Designing a minibinder for an Aeromonas cavernicola DUF192 protein

The target is a DUF192 domain-containing protein from Aeromonas cavernicola.

Target sequence: MMLLATLCVYSSDGQSKMPENKIKIGQQELTVEVANTDKDRQVGLMNRKKLGAQDGMLFIFDDNRPYCMWMKNTLIPLSVAFADECGNILNIEDMLPQTDEQHCALGNARFALEMNKGWFEQHKISPGMRIETGLLCDGF

Starting binder sequence: ANAMEITDDEIVFVFEGAVKMKDEKLLKLFFKFLELYPRFESNEASTEEAKEAFTIFYTLYNKVEEKQ

Co-folded model of the target and the binder:
Amino acid sequence: MMLLATLCVYSSDGQSKMPENKIKIGQQELTVEVANTDKDRQVGLMNRKKLGAQDGMLFIFDDNRPYCMWMKNTLIPLSVAFADECGNILNIEDMLPQTDEQHCALGNARFALEMNKGWFEQHKISPGMRIETGLLCDGF
Amino acid sequence: ANAMEITDDEIVFVFEGAVKMKDEKLLKLFFKFLELYPRFESNEASTEEAKEAFTIFYTLYNKVEEKQ
Repeated sequence: MMLLATLCVYSSDGQSKMPENKIKIGQQELTVEVANTDKDRQVGLMNRKKLGAQDGMLFIFDDNRPYCMWMKNTLIPLSVAFADECGNILNIEDMLPQTDEQHCALGNARFALEMNKGWFEQHKISPGMRIETGLLCDGF
Repeated sequence: ANAMEITDDEIVFVFEGAVKMKDEKLLKLFFKFLELYPRFESNEASTEEAKEAFTIFYTLYNKVEEKQ
């Protein structure tokens, strides 16, 4: 089990960030916000007006399920990579702002990583590649 | 985005609203949701079953919310 070290940071405009953690994908090493509680996952990136080019959010679900997400109240275009409990990417979807279209994992996902729209394509990240979250994937 | 996670409070809200509205079609949809959603919660649902459960639930939620 890996201990996540987090630092909460408030922006000057009063918006609070979720705790951050480091992850790796391919040649990329990223520091992303982590949504690891029911409340944080229900908020996600809603109402954010911008996201830095290498910023993102890692959703950590409580179980392995075909979780769905939507862009209701999300103002910026994003891409999502759903990943199983070992971080293997199942599918990647581009998502249009302020839409109710469901975006669901094609299989049982433990994680969803959100980046600016096109980020995964730009960095040649595709299904079958692995997000290294630091969490153990073999519990059976 | 944000996760589509249904809370117990939301389920109660939808059920009580559908009963109060006395709308048999809404209640039939709610019971269809109750057939599907436990499969999602027990990790037995396909992606298509999960999408259907969420579609049904938020259709109901919106109709009940409009009447409140």

All structures and binding effects described here come from computation, not from experiment.

What happens when Asn2Val is made in the binder's N-terminal loop? The replacement is predicted to be tolerated, with no real gain, so the starting design remains the incumbent, the best design so far. Valine gives up asparagine's hydrogen bond to the backbone of target Gln42 and its contact with Val43. It still touches target Gln42 and Met46, and its main chain still pairs with that of Trp70. The lost contacts appear to contribute little.

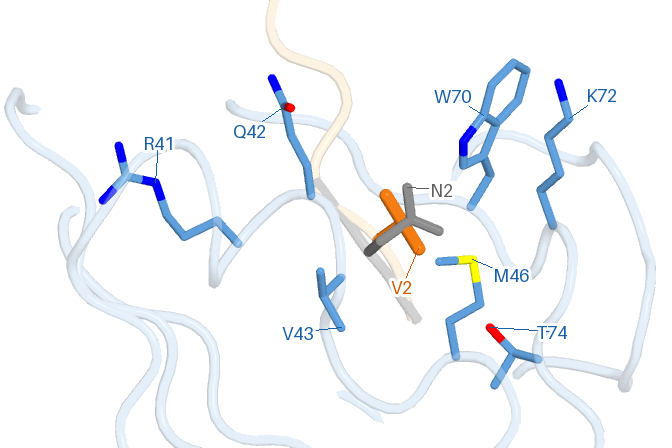
Asn2Val near target Gln42, Val43, Met46 and Trp70, with the old side chain gray, the new one orange and target residues blue. The close-ups each come from a single predicted structure, whose polar contacts are dashed; the text follows the consensus of the predictions, so the two can differ.

How does Ala3Lys, one position along, fare? This mutant is predicted to bind far more weakly and is dropped. Lysine keeps alanine's backbone hydrogen bond with target Arg41 and reaches target Phe61 and Tyr67, but it brings a positive charge close to the arginine. Among other shifts, binder Glu5 trades its salt bridge with Arg41 for a hydrogen bond to target Gln42. Repulsion between like charges probably outweighs the added packing.

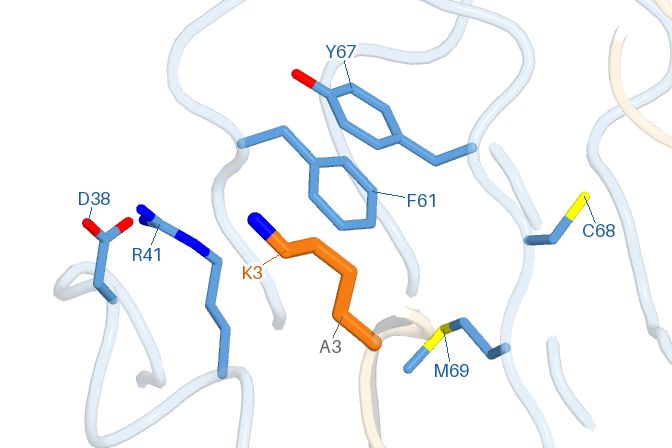
Ala3Lys with target Arg41, Phe61 and Tyr67.

What does Ala45Lys do in the loop between the binder's second and third helices? It is computed to be unfavorable, and Ala45 stays. Either side chain only grazes target Pro66, so the direct contacts do not explain the result. The cost may be indirect: although some contacts form elsewhere, binder Phe40 loses its backbone hydrogen bond to target Arg65 and its packing against Arg65 and Pro66.

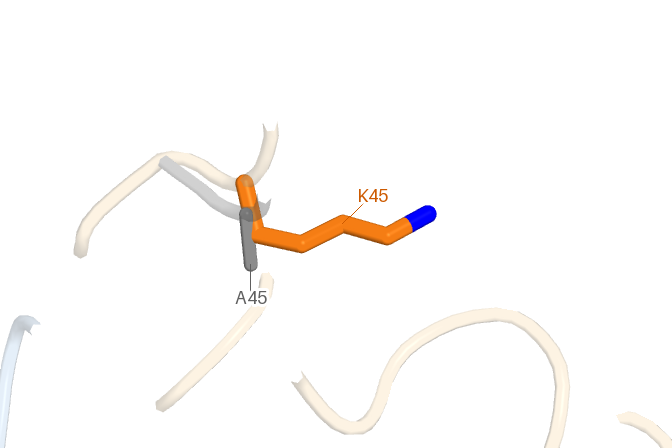
Ala45Lys, with no target residue near enough to be drawn.

What is the effect of Met4Ile, back in the N-terminal loop? The mutant is predicted to bind better and becomes the incumbent. Both residues pair backbone to backbone with target Cys68 and lie against Cys68, Met69, Trp70 and Gln102, so the contacts alone give no reason for the gain. One possibility is that isoleucine, being less flexible than methionine, gives up less freedom when it settles against the target.

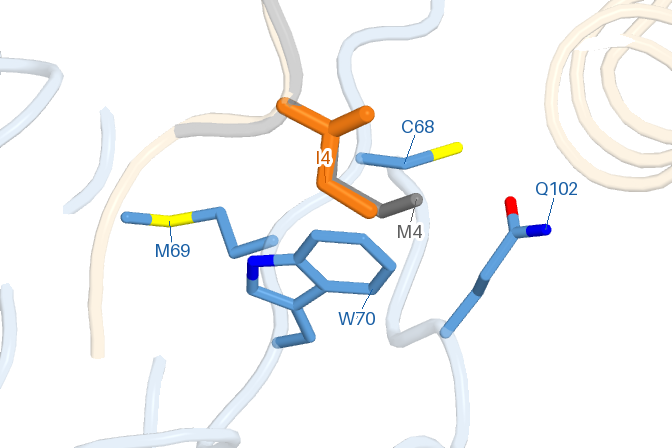
Met4Ile with target Cys68, Met69, Trp70 and Gln102.

With Ile4 in place, how does Ala3Leu compare? It is computed to be neutral, and alanine is retained. Leucine keeps the backbone bond to target Arg41 and adds contacts with Phe61 and Tyr67, while binder Glu5 loses its salt bridge to Arg41. Lysine does all of this too, which suggests that its large penalty comes from charge more than size. There seems to be room here, though filling it brings no net reward.

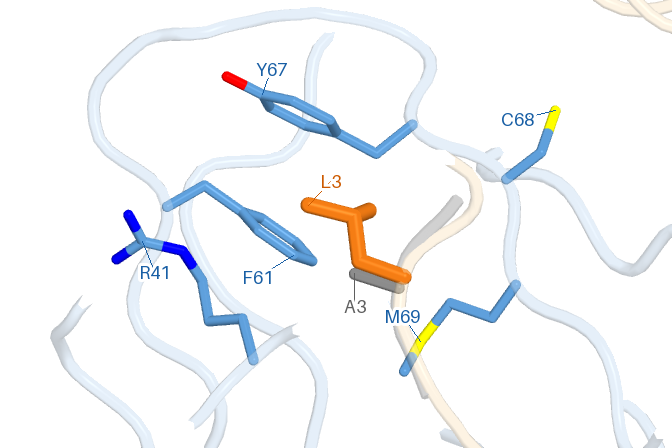
Ala3Leu beside target Arg41, Phe61 and Tyr67.

What follows from Ser46Arg, just before the binder's third helix? The replacement is predicted to be severely damaging and is discarded. Like serine, arginine only brushes target Pro66. Elsewhere, binder Phe40 loses contact with target Pro66 and Tyr67, and the backbone of binder Glu41 loses its hydrogen bond to target Arg65. A bulky cation in the neighborhood of Arg65 may unsettle this whole patch.

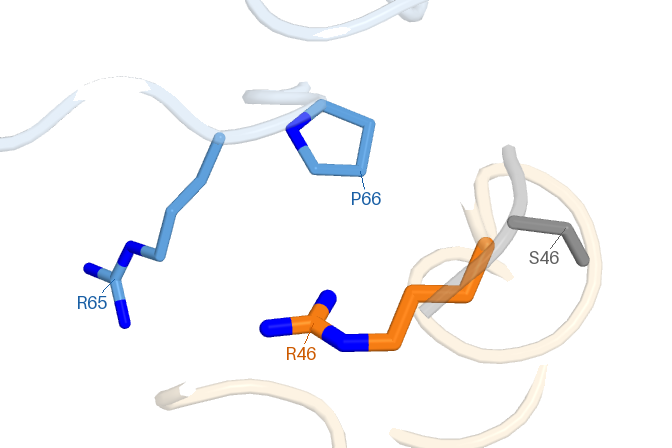
Ser46Arg with target Arg65 and Pro66.

Does Ala1Gly, at the very start of the binder, change anything? Predicted binding is about the same, so the incumbent stands. Removing the methyl group costs contacts with target Met69, Met71 and Met95, but backbone hydrogen bonds to target Leu45, Thr74 and Glu114 persist. This position seems to work mainly through its main chain, which glycine supplies as well as alanine.

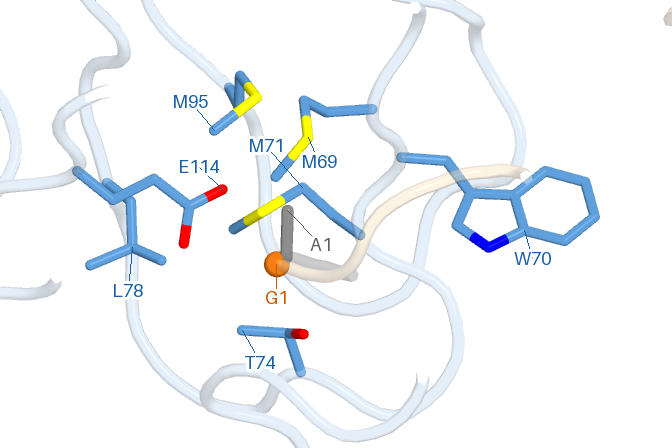
Ala1Gly among target Met69, Met71, Thr74, Met95 and Glu114.

How does the binder's third helix respond to Ala50Pro? The replacement is computed to be highly unfavorable and is not kept. Alanine makes only glancing contact with target Pro66, and the mutant cannot be placed on the target with confidence, so there are no new contacts to compare. Proline lacks the amide hydrogen used in helical hydrogen bonding, and it may distort a helix that presents several residues to the target.

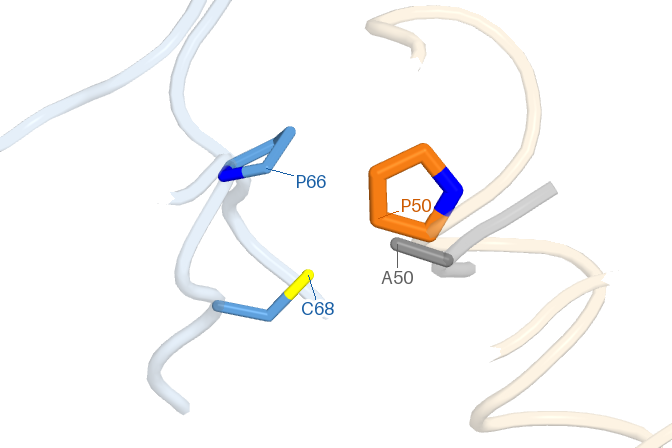
Ala50Pro with target Pro66 and Cys68.

What about Asn2Glu in the N-terminal loop? It is expected to enhance affinity, and Glu2 joins Ile4 in the incumbent. Asparagine hydrogen-bonds to the backbone of target Gln42, whereas the longer glutamate bonds to the backbone of target Lys72, Asn73 and Thr74 and to the Thr74 side chain. Main-chain pairing with target Trp70 is preserved. A carboxylate is well suited to accepting hydrogen bonds from a loop's amides and a hydroxyl, which probably accounts for the gain.

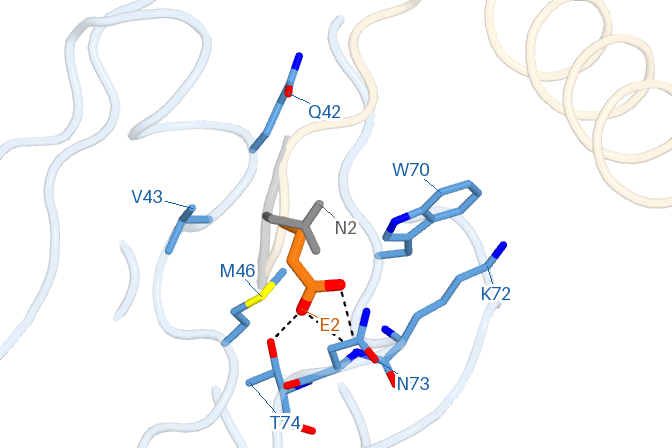
Asn2Glu with target Gln42, Trp70, Lys72, Asn73 and Thr74.

What comes of Tyr58Ala, farther along the third helix? The mutant is predicted to bind worse, so Tyr58 stays. Alanine still touches target Trp70 and also meets Gln102, but a methyl group offers tryptophan much less surface than an aromatic ring does, a plausible source of the loss. Binder Asn43, Thr47 and Lys51 also lose hydrogen bonds, and a new one from binder Asn62 to target Lys72 apparently does not compensate.

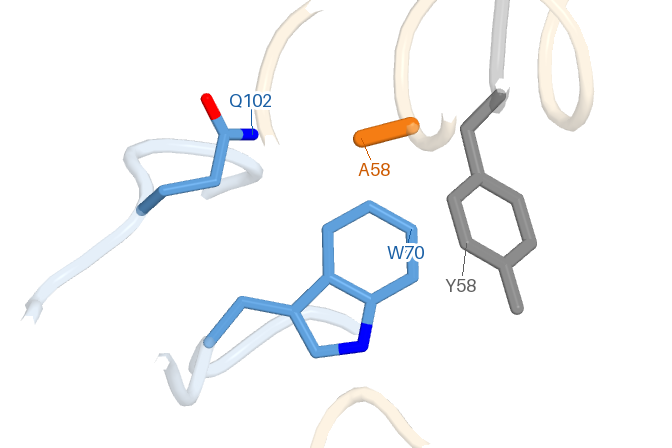
Tyr58Ala beside target Trp70 and Gln102.

How does Glu2His measure up against the incumbent? It is expected to reduce affinity, and glutamate is kept. Histidine retains the main-chain pairing with target Trp70 and hydrogen-bonds to the backbone of target Gln42 and Lys72, but the bonds to Asn73 and Thr74 are gone. Asparagine and valine lack these too, supporting the inference that glutamate's advantage lies in its hold on that part of the target loop.

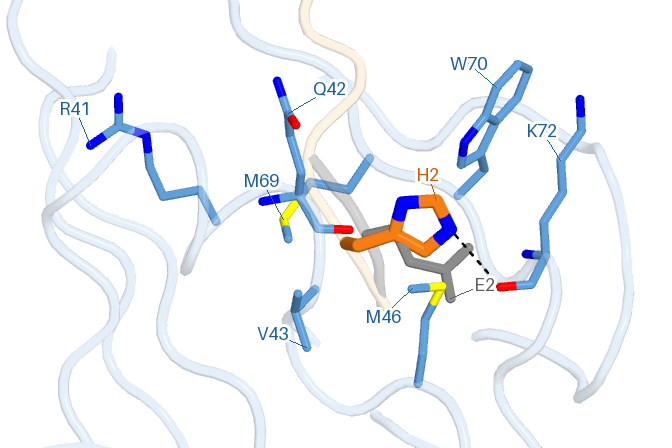
Glu2His with target Gln42, Val43, Met46, Trp70 and Lys72.

What does Asn43His do in the loop after the binder's second helix? It is predicted to be tolerated without benefit, leaving the incumbent unchanged. Asparagine hydrogen-bonds to target Arg65, while histidine bonds to target Asp63 and rests against both Asp63 and Arg65. This looks like an even exchange of polar contacts.

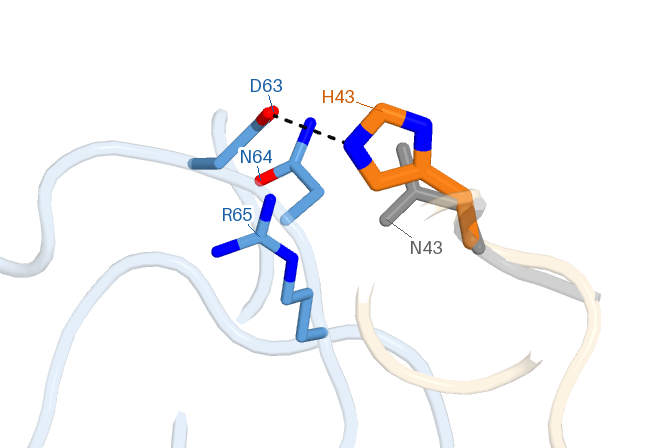
Asn43His near target Asp63, Asn64 and Arg65.

How does Ala1Gly behave now that Glu2 is its neighbor? It is again computed to be neutral, and Ala1 remains. Contacts with target Met69, Met71 and Met95 disappear as before, while the backbone keeps its hydrogen bonds to target Leu45 and Glu114 and adds one to Thr74. The methyl group seems dispensable with either neighbor.

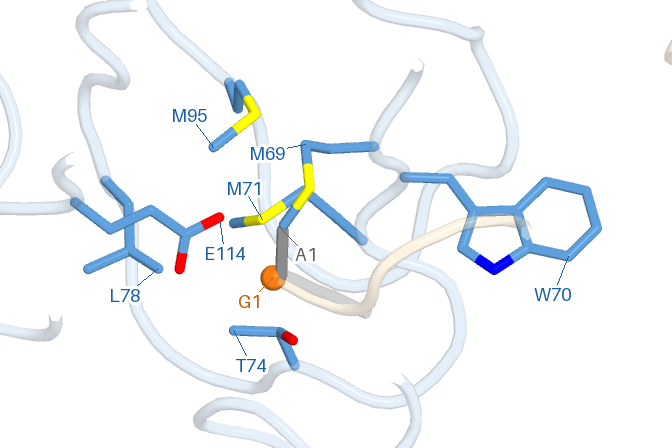
Ala1Gly with target Met69, Met71, Thr74, Met95 and Glu114.

What happens when Glu5Asp shortens an acidic side chain in the N-terminal loop? The mutant is predicted to bind about as well as the incumbent and is not adopted. Aspartate loses the salt bridge with target Arg41 but gains a hydrogen bond to target Gln42, and both acids sit near the negative charge of target Asp38. As with Ala3Leu, the salt bridge appears to be replaceable.

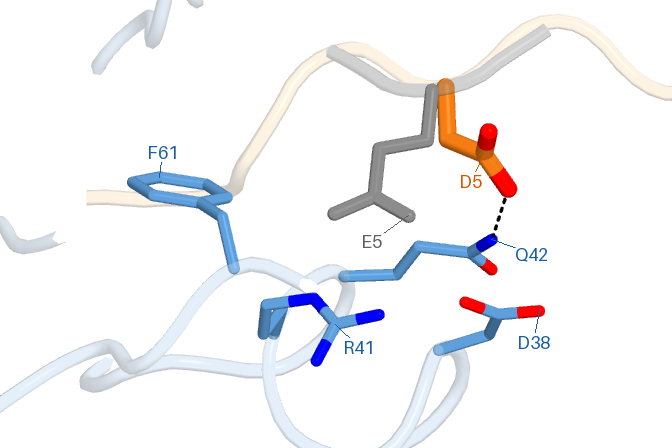
Glu5Asp with target Asp38, Arg41 and Gln42.

How does Ile4Ser, a change to a small polar residue in the same loop, turn out? This mutant is predicted to bind more tightly and takes over as the incumbent. Serine keeps the backbone pairing and contact with target Cys68, gives up packing against Met69 and Trp70, and hydrogen-bonds to Gln102. Around that target glutamine, binder Thr55 and the backbone of binder Lys51 lose their hydrogen bonds, while binder Phe54 gains a contact. Binder Glu41 also forms a salt bridge with target Arg65.

The new hydrogen bond and these adjustments may together outweigh the lost packing. Since isoleucine improves on methionine and serine on isoleucine, a compact side chain may matter more here than a hydrophobic one.

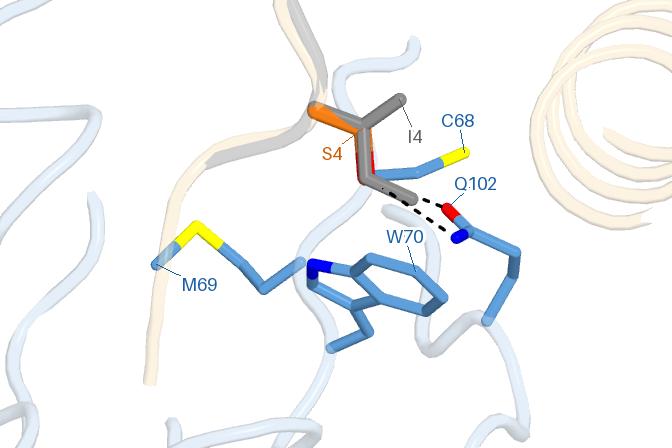
Ile4Ser with target Cys68, Met69, Trp70 and Gln102.

What is the result of Phe40Tyr in the binder's second helix? The replacement is predicted to be damaging, so Phe40 is retained. Phenylalanine lies against target Arg65, Pro66 and Tyr67. Tyrosine gains a backbone hydrogen bond to Arg65 but loses the Tyr67 contact, and binder Glu41 loses its salt bridge to Arg65. The added hydroxyl may push the ring out of its preferred seat.

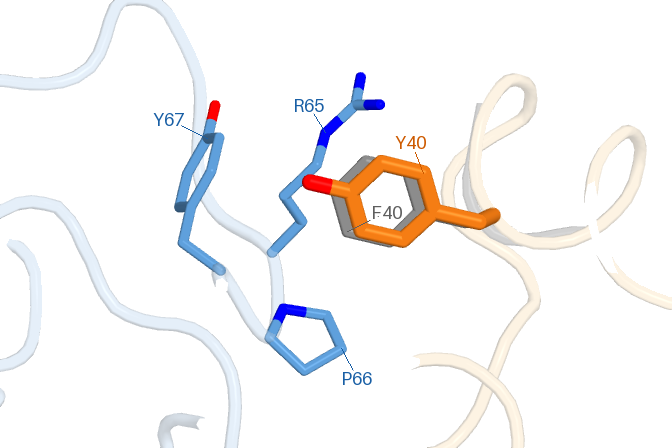
Phe40Tyr beside target Arg65, Pro66 and Tyr67.

How does Asn43His fare with Ser4 present? Predicted binding is essentially unchanged, and Asn43 stays. Here asparagine hydrogen-bonds to the backbone of target Asn64, while histidine again bonds to target Asp63 and touches Asp63 and Arg65. Binder Phe40 gains a backbone bond to Arg65 as binder Glu41 loses its salt bridge. That bridge alone is therefore unlikely to explain the outcome of either Ile4Ser or Phe40Tyr.

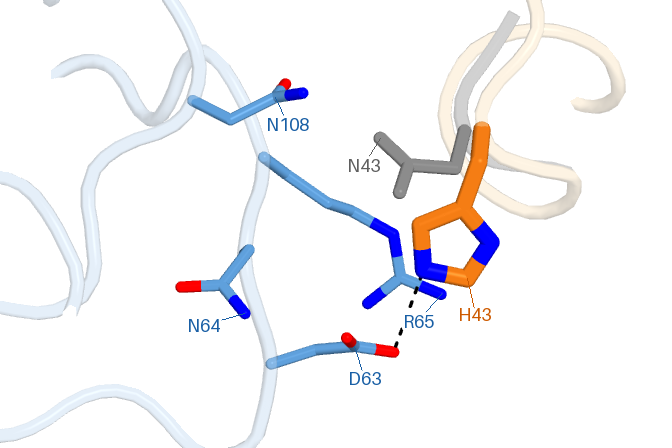
Asn43His with target Asp63, Asn64, Arg65 and Asn108.

The best design overall differs from the start by Asn2Glu and Met4Ser, the latter reached by way of isoleucine. It is predicted to bind far better than the starting design, and its interface is modelled with confidence.

Final binder sequence: AEASEITDDEIVFVFEGAVKMKDEKLLKLFFKFLELYPRFESNEASTEEAKEAFTIFYTLYNKVEEKQ

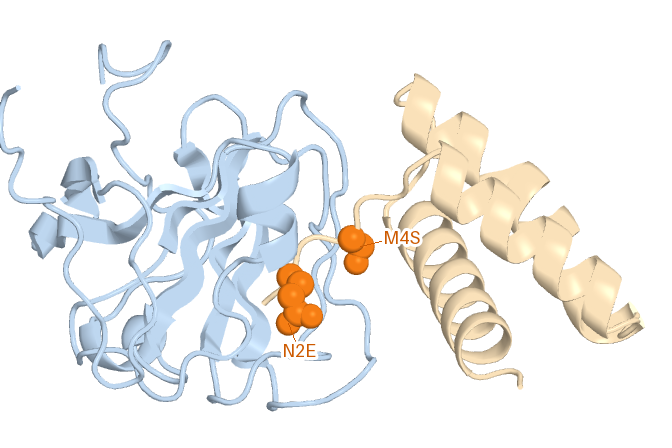
The final complex, with the target pale blue, the binder pale orange and the side chains changed by Asn2Glu and Met4Ser as orange spheres.

Against this target, the predictions favor a binder whose first four residues form main-chain hydrogen bonds with target Leu45, Trp70, Arg41 and Cys68, in that order. The gains come from side chains on this stretch: glutamate at position 2 to engage target Asn73 and Thr74, and a compact residue at position 4, with serine, which bonds to target Gln102, the best of those tried. Binder position 1 accepts alanine or glycine, position 3 alanine or leucine, and position 5 either acid.

Farther along the binder, the predictions favor phenylalanine at position 40 against target Arg65, Pro66 and Tyr67, and an aromatic tyrosine at position 58 against target Trp70, while position 43 takes asparagine or histidine. They argue against lysine at position 3 beside target Arg41, a ring hydroxyl at 40, proline at 50 and trimming 58 to alanine. They also disfavor long, positively charged side chains at binder positions 45 and 46, even though these scarcely reach the target.